Researcher: The site on the probable glycine cleavage system H protein mixes exposed hydrophobic side chains with charged ones, many of them acidic. How does a small helical binder cover the greasy parts without stranding the charges?

The target sequence is: MQVGGYSVPDDLLYTKEHEWAKADGASVTVGITDYAAKTLNDVVYVTSPKAGEKLIQFKVMGTVESIKAVSELYSPLSGTVVKVNSKLDMSPELVNKSPYGEGWLVVVEAPDFDSERGNLLDAKAYSAYLSSLLK

The starting minibinder, 85 residues long, is: SEYERRLERLEREHHRLRFKLKRRYEEIEEEMRRRGASGRALERLEEEMRIAGRGLGILFVFFRDALLSDTDVDRYIDALERFVQ

Folding the sequences together gives this model.
């Protein structure tokens, strides 16, 4: 779906801090939304959590830096980081170009994610929230 | 077109320099760990890498937006190679 020219995929879960989560079993991929990427403008550096690091839902896990701003990244879930997108070391602009594709940040192993997913927004709820910000 | 060729070259060199920067900092980190560097010293190194990487990105955007000639691309490469020394 689209909100104010910003893409919001139907099959993801979202935070109010503009992170997304895509679950495939206990394996959850995390990134930032199209809105966040466009609002930051040119991303020039990403500080991601490291493989093996334990994340806690809604706690700071890193930063995304642009020409305009530095934004803290908040984890959508609790779990252990199992993969970090190493392409962002050389090509941080992938966050802008492909926020839901090649611009992913980390993969987290979260076997008990079902207990936390109720604290996240589905696409309709995030779209409603995003609409309220744009007014 | 000449613009597209210059942009492609600038992007390629930008990505190459980020790779070189990452490798340089990994080498420094490995040496520091071998010599028993403190956690605080390693944190300072990571902060320096972040600042350097941000600088590369800012200069890339500047030259991308001003992309006027092959000389501008050469100046970008030269400036950033000194920066990662």
């Amino acid at each position: 779906m689209q909100v104010g020219g910003y893409s919001v995929p139907d099959d993801l879960l979202y935070t109010k801090e503009h992170e997304w989560a895509k679950a495939d079993g206990a394996s959850v991929t995390v990134g930032i939304t199209d809105y966040a990427a466009k609002t930051l403008n040119d991303v020039v550096y990403v500080t991601s959590p490291k493989a093996g690091e334990k994340l806690i839902q809604f706690k700071v896990m890193g930063t995304v830096e642009s020409i305009k701003a530095v934004s803290e990244l908040y984890s959508p879930l609790s779990g252990t980081v199992v993969k970090v997108n190493s392409k962002l070391d050389m090509s941080p602009e992938l966050v802008n170009k492909s926020p839901y594709g090649e611009g992913w940040l980390v993969v987290v192993e979260a076997p008990d994610f079902d207990s936390e997913r109720g604290n996240l927004l589905d696409a309709k709820a995030y779209s409603a929230y995003l609409s309220s910000l744009l007014k | 077109s000449e613009y597209e060729r210059r942009l492609e070259r600038l992007e390629r060199e930008h990505h190459r320099l980020r790779f070189k920067l990452k490798r340089r900092y990994e080498e420094i980190e490995e040496e520091m760990r071998r010599r028993g560097a403190s956690g605080r010293a390693l944190e300072r190194l990571e902060e320096e890498m972040r600042i350097a990487g941000r600088g590369l990105g800012i200069l890339f955007v500047f030259f991308r937006d001003a992309l006027l000639s092959d000389t501008d691309v050469d100046r970008y490469i030269d400036a950033l190679e000194r920066f990662v020394q």

Modeller: Its first helix lies against the target loop from Asp89 to Glu93, while its second crosses the target's Asp42, Tyr45, Glu65 and Ile67. All structures here, and all verdicts on whether a replacement helps binding, are computed rather than measured. Each design alters the binder and is compared with the parent sequence, meaning the best one so far.

Researcher: What does Arg23Lys+Gly53Phe do?

Modeller: Arg23, in helix 1, has no lasting target contact, and Gly53, in helix 2, grazes the target's Val44 and Tyr45. The design is predicted to bind worse. It has no reliable placement, so crowding by the new ring is only a guess.

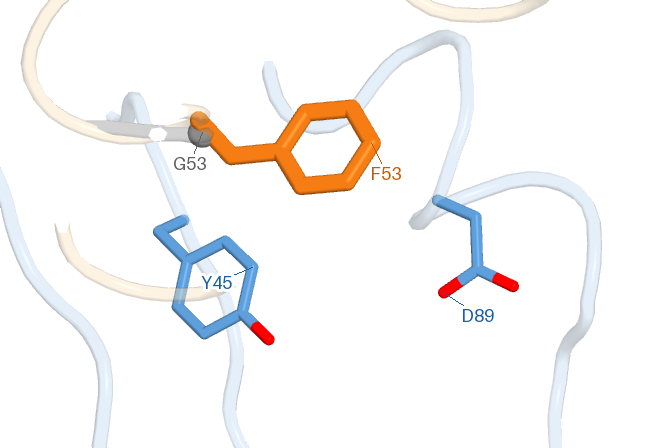
Gly53Phe is shown with target Tyr45 and Asp89, with the old residue gray, the new side chain orange and the target's residues blue. Only one of the repeated predictions is pictured each time, with dashes for its possible hydrogen bonds; only those that persist from model to model count as bonds in the text.

Researcher: And Lys22Arg+Gly57Tyr?

Modeller: Lys22 rests against the target's Asp89 in a salt bridge, while Gly57 in helix 2 skims target Val44. Predicted affinity is far lower, and the binding geometry is uncertain. Arginine keeps the charge, so I suspect the tyrosine needs room that glycine does not.

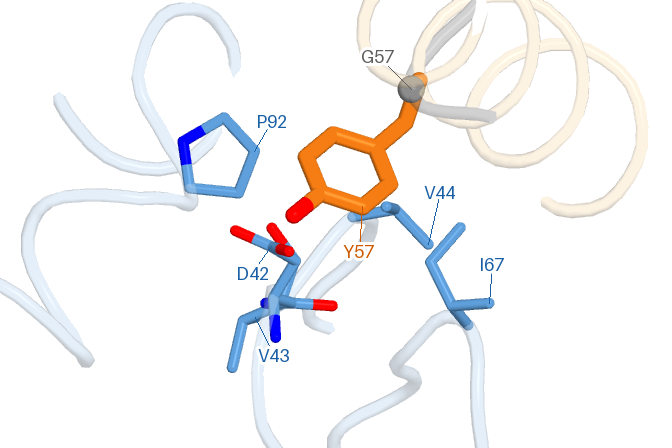
Gly57Tyr is overlaid on the parent's pose, with target Asp42, Val44, Ile67 and Pro92.

Researcher: How about Arg50Leu+Val61Ala, both in helix 2?

Modeller: Arg50 lies against the target's Tyr45 and pairs with its Glu65, and Val61 covers target Asp42 and Ile67. By the model, this design is much less likely to bind. No dependable complex emerges. Leucine cannot form a salt bridge and alanine covers less surface, so either could be responsible.

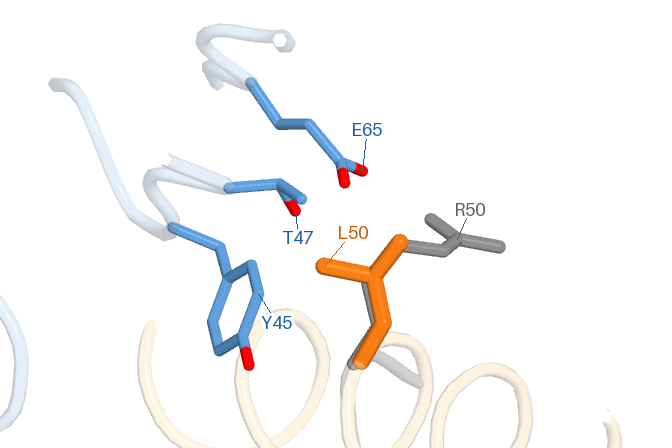
Arg50Leu is laid onto the parent's pose beside target Tyr45, Thr47 and Glu65.

Researcher: What happens with Arg50Phe+Arg54Met?

Modeller: Both arginines form salt bridges with the target's Glu65. Arg50 also leans on target Tyr45, and Arg54 hydrogen-bonds to the backbone of target Ser66. The pair is predicted to be strongly deleterious. The new contacts are unresolved, but two nonpolar side chains would presumably leave that glutamate without a partner.

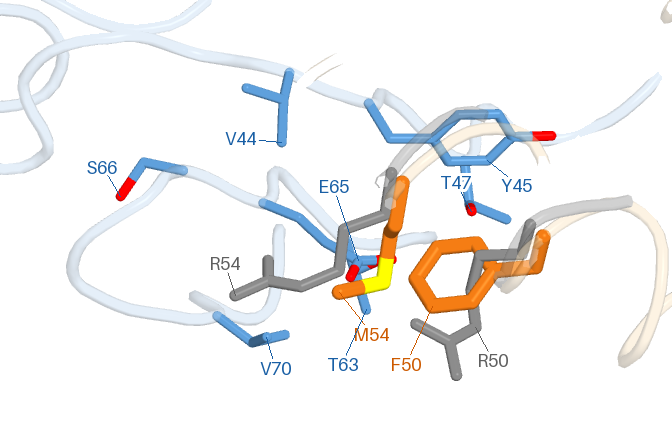
Arg50Phe+Arg54Met is superimposed on the parent's pose, with target Tyr45, Glu65 and Ser66.

Researcher: What about Phe19Gln+Glu46Phe?

Modeller: Phe19 in helix 1 sits on the target's Met90, and Glu46 in helix 2 makes a salt bridge with target Lys50. The design is inferior by the score, with no trustworthy pose. Giving up a hydrophobic contact, a charge pair or both may account for it.

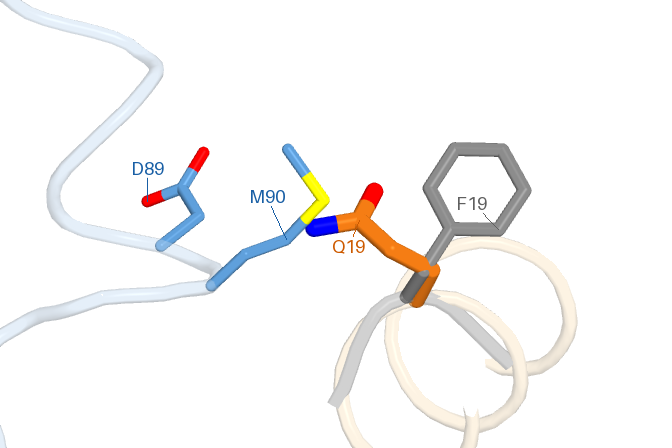
Phe19Gln is placed on the parent's pose near target Asp89 and Met90.

Researcher: And Gly53Tyr+Val61Gln?

Modeller: Gly53 just reaches the target's Val44 and Tyr45, while Val61 presses on its Asp42 and Ile67. This one is predicted to bind far worse and cannot be placed with confidence. Both replacements add bulk, which might hold helix 2 off the surface.

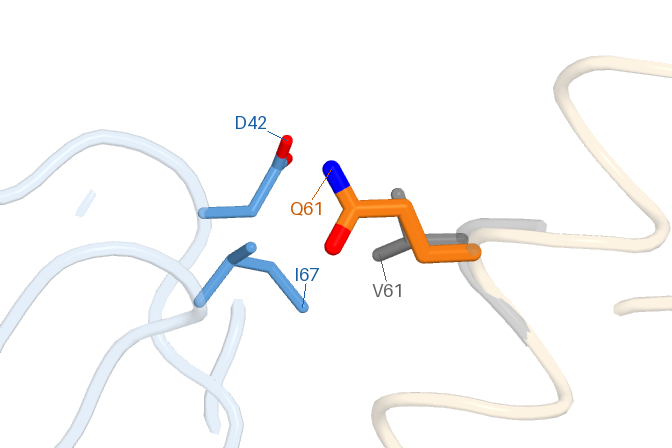
Val61Gln is overlaid on the parent's pose with target Asp42 and Ile67.

Researcher: How does Met49Val+Val61Ser fare?

Modeller: Met49 in helix 2 brushes the target's Tyr45, and Val61 meets target Asp42 and Ile67. Predicted affinity is much lower, with no clear arrangement of the chains. Serine offers little hydrophobic surface, and valine at 49 suits a helix less well than methionine, so both may contribute.

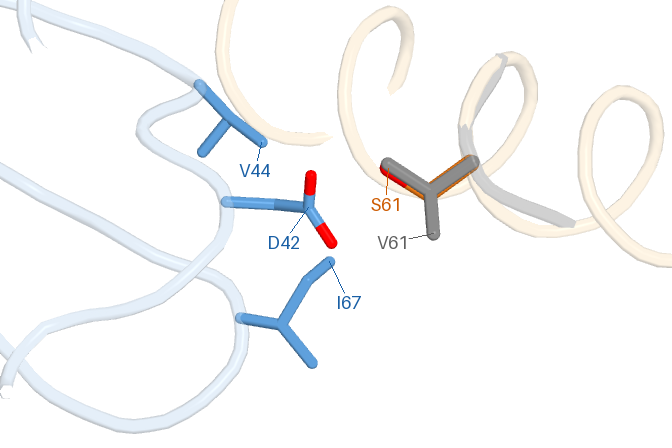
Val61Ser is set on the parent's pose among target Asp42, Val44 and Ile67.

Researcher: What of Glu11Lys+Gly57Ser?

Modeller: Glu11 in helix 1 has a glancing contact with the target's Lys97, as Gly57 does with its Val44. The design is less likely to bind, by the model. Without a firm pose, repulsion between lysines and crowding at position 57 both remain possibilities.

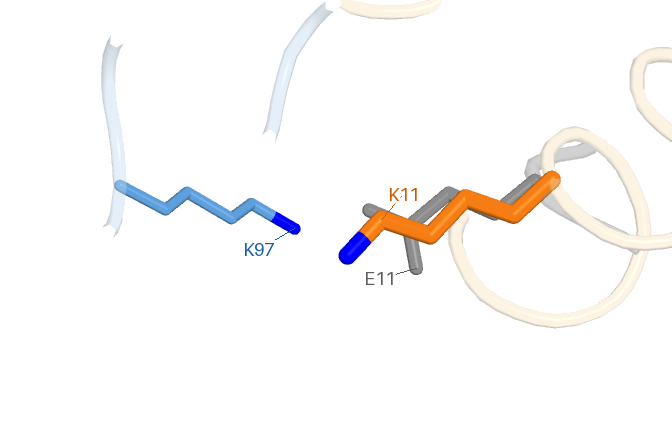
Glu11Lys is laid onto the parent's pose beside target Lys97.

Researcher: And Arg64His on its own?

Modeller: Arg64, late in helix 2, forms a salt bridge with the target's Asp42. The replacement is predicted to be strongly deleterious. The histidine's contacts are unknown, but it is shorter and mostly uncharged, so it probably cannot maintain that bridge.

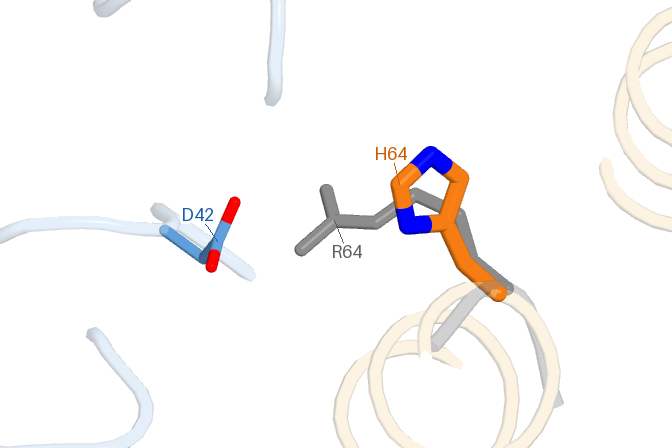
Arg64His is superimposed on the parent's pose with target Asp42.

Researcher: What does Lys22Arg+Ala66Arg give?

Modeller: Lys22 pairs with the target's Asp89, whereas Ala66 in helix 2 makes no regular contact. The design is predicted to bind worse, and its placement is doubtful. The contacts do not explain this result.

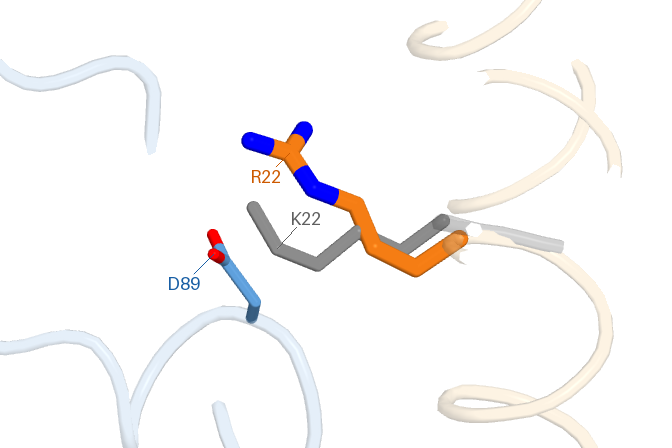
Lys22Arg is shown with target Asp89.

Researcher: How about Met49Tyr+Gly57Leu?

Modeller: Both old residues touch the target lightly, Met49 at its Tyr45 and Gly57 at its Val44. By the score, the design is far inferior. No credible pose results, although leucine may intrude where glycine lets the helix approach closely.

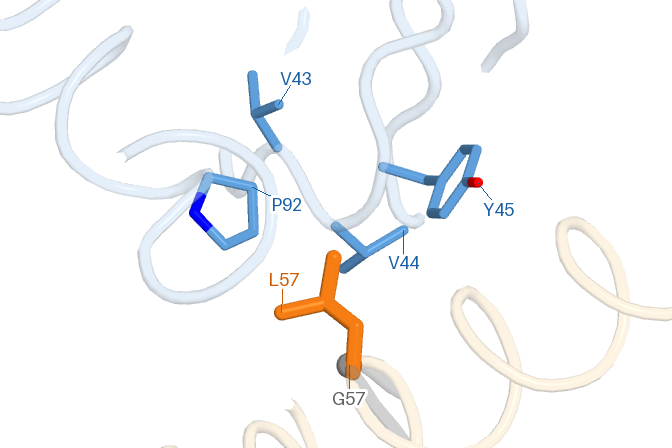
Gly57Leu is overlaid on the parent's pose with target Val43, Val44, Tyr45 and Pro92.

Researcher: And His15Leu+Arg18Ile, in helix 1?

Modeller: His15 rests on the target's Ser91 and hydrogen-bonds to its Glu93. Arg18 lies across target Met90 and Pro92 and hydrogen-bonds to the backbone of target Val44. Predicted affinity is far lower. The interface is undefined, but neither new side chain can form a hydrogen bond, which plausibly matters.

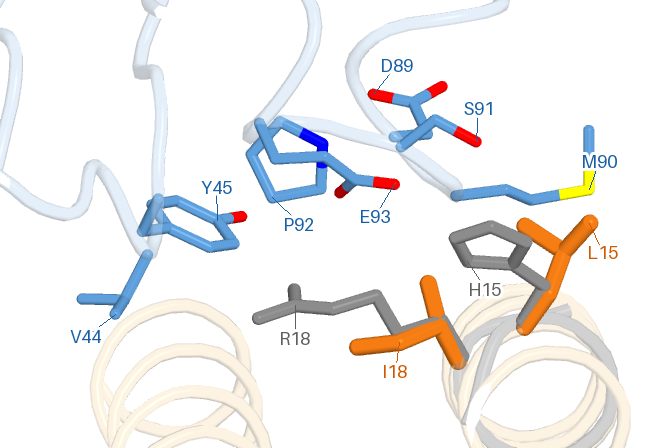
His15Leu+Arg18Ile is placed on the parent's pose with target Val44, Met90, Ser91, Pro92 and Glu93.

Researcher: What happens with Met49Val+Arg64Ala?

Modeller: Met49 grazes the target's Tyr45, and Arg64 pairs with its Asp42. The model makes this design much less likely to bind and gives it no settled position. Loss of the salt bridge could suffice, since replacing Arg64 alone is also very costly.

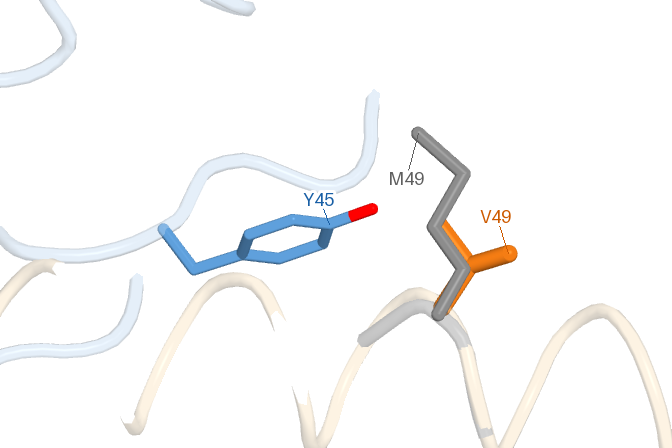
Met49Val is laid onto the parent's pose next to target Tyr45.

Researcher: What about Phe19Trp+Tyr76Gln?

Modeller: Phe19 sits on the target's Met90, and Tyr76, in helix 3, has no persistent target contact. The design is predicted to bind far better and becomes the parent sequence. Trp19 still rests on Met90, and Gln76 stays out of steady contact. Binder Arg18 gains a hydrogen bond to the backbone of target Asp89, while binder Arg54 loses its bond to the backbone of target Ser66. The larger indole may seat helix 1 better on the loop, but its effect cannot be separated from that of Gln76.

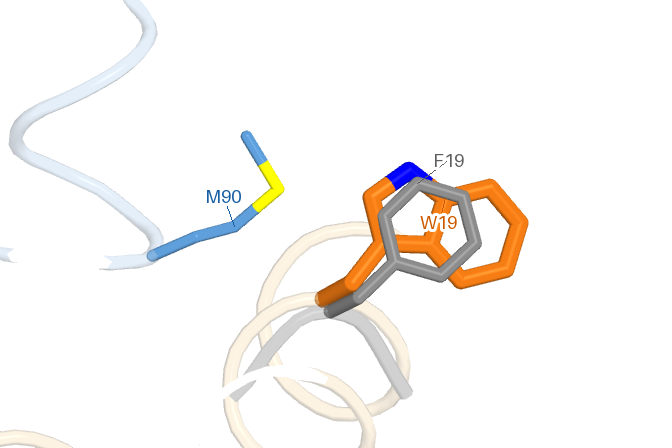
Phe19Trp is shown with target Met90.

Researcher: And Met49Lys?

Modeller: Met49 only skims the target's Tyr45. The replacement is predicted to be beneficial, so it joins Trp19 and Gln76 in the parent sequence. Lys49 touches Tyr45 just as lightly. Elsewhere, binder Lys22 now leans on target Met90, and binder His15 no longer rests on target Ser91. The local contacts do not explain the gain, though a positive charge may suit this acidic target.

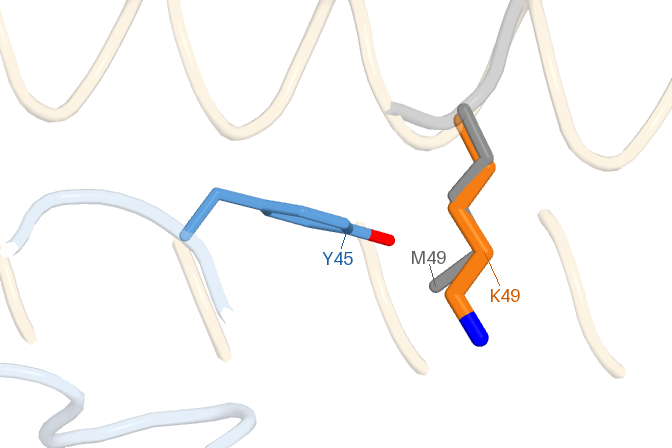
Met49Lys appears beside target Tyr45.

Researcher: How does His15Phe+Gly57Glu fare?

Modeller: His15 hydrogen-bonds to the target's Glu93, and Gly57 brushes its Val44. This design is far inferior by the score, with no reliable geometry. Phenylalanine cannot keep the hydrogen bond, and glutamate would put bulk and charge beside a hydrophobic residue, so either may hurt.

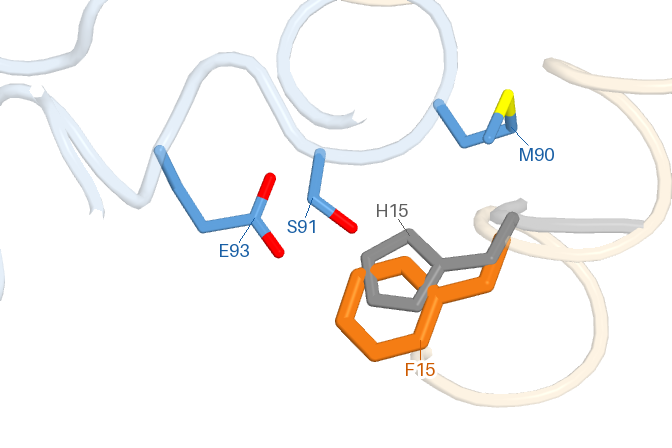
His15Phe is overlaid on the parent's pose with target Met90, Ser91 and Glu93.

Researcher: What does Lys22Asn do?

Modeller: Lys22 lies against the target's Asp89 and Met90, forming a salt bridge with the aspartate. Predicted affinity is lower. Asn22 hydrogen-bonds to the backbone of Asp89 instead. Binder His15 gains a hydrogen bond to target Ser91, and binder Glu46 loses its bridge to target Lys50. The new bonds apparently do not repay the lost packing and charge pairs.

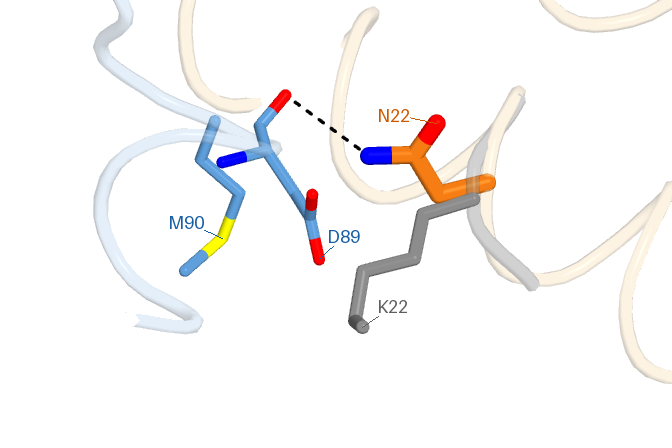
Lys22Asn is drawn with target Asp89 and Met90.

Researcher: And Trp19Lys+Ile58Leu?

Modeller: Trp19 covers the target's Met90, and Ile58 in helix 2 presses on its Val44. The pair is predicted to be deleterious. Leu58 reaches both Val44 and Ile67 on the target, but Lys19 hardly meets Met90, and binder Lys22 loses its packing there too. Uncovering the methionine probably outweighs anything the leucine adds.

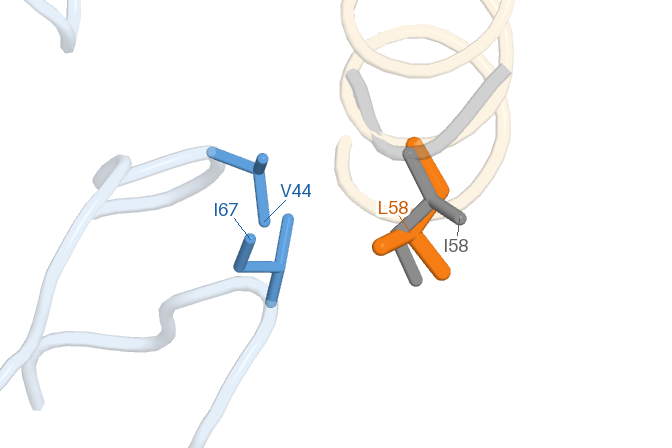
Ile58Leu is shown with target Val44 and Ile67.

Researcher: How about Lys22Arg+Leu68Asp?

Modeller: Lys22 pairs with the target's Asp89 and leans on its Met90, while Leu68 in helix 2 has no stable target contact. The change is predicted to be roughly neutral, and the parent sequence stays. Arg22 keeps the packing and salt bridge with Asp89, though not the packing on Met90, and Asp68 finds no steady partner. This suggests that either long, positive side chain can serve at 22 in this background.

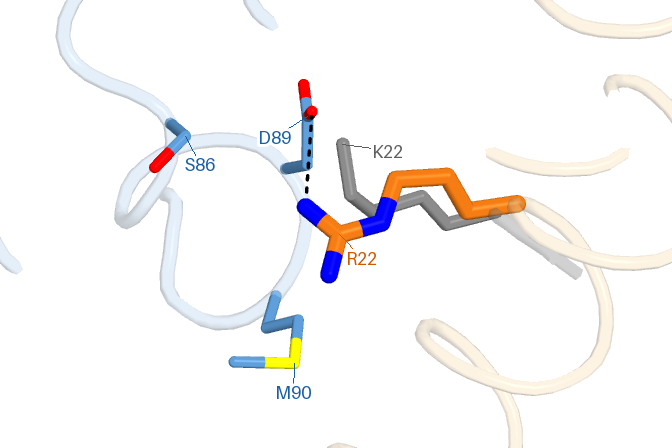
Lys22Arg appears with target Ser86, Asp89 and Met90.

Researcher: Which design is best overall?

Modeller: The one carrying Phe19Trp+Met49Lys+Tyr76Gln. It is predicted to bind far better than the start, and its interface is modelled with confidence.

Its sequence is: SEYERRLERLEREHHRLRWKLKRRYEEIEEEMRRRGASGRALERLEEEKRIAGRGLGILFVFFRDALLSDTDVDRQIDALERFVQ

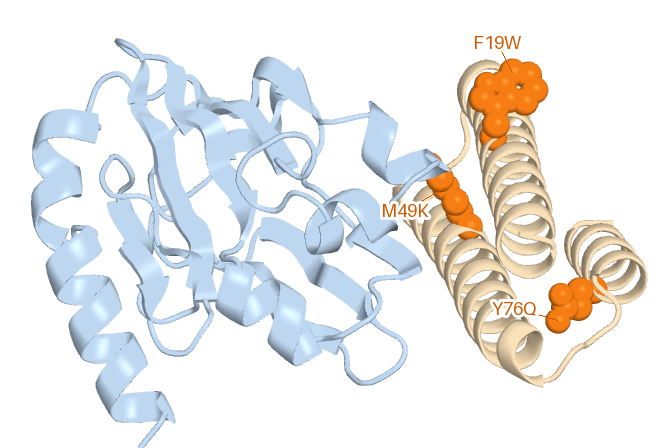
The whole final complex is shown with the target pale blue, the binder pale orange and the side chains from Phe19Trp+Met49Lys+Tyr76Gln as orange spheres.

Researcher: So what does this target want from a binder?

Modeller: The predictions favor long, positive side chains facing its acids: binder Arg64 at target Asp42, Arg50 and Arg54 at target Glu65, and lysine or perhaps arginine at 22 for target Asp89. Single replacements support positions 22 and 64, while the case for 50 and 54 rests on paired changes. Lysine is also preferred to methionine at binder position 49.

On the target loop, they favor a large aromatic at binder position 19 over target Met90, with tryptophan doing best in the company of Gln76. Beside it, the binder keeps hydrogen-bond donors: His15 for target Glu93, and Arg18 for the target backbone at Val44 and Asp89. In helix 2, hydrophobic Ile58 and Val61 cover the target's Val44 and Ile67, and Glu46 pairs with its Lys50.

The predictions argue against trading the binder's salt bridges and hydrogen bonds for nonpolar side chains, putting glutamine or lysine at 19, or making 61 smaller or polar. They also favor keeping glycine at 53 and 57, probably for close approach to the target, although every replacement at those positions comes with a second change.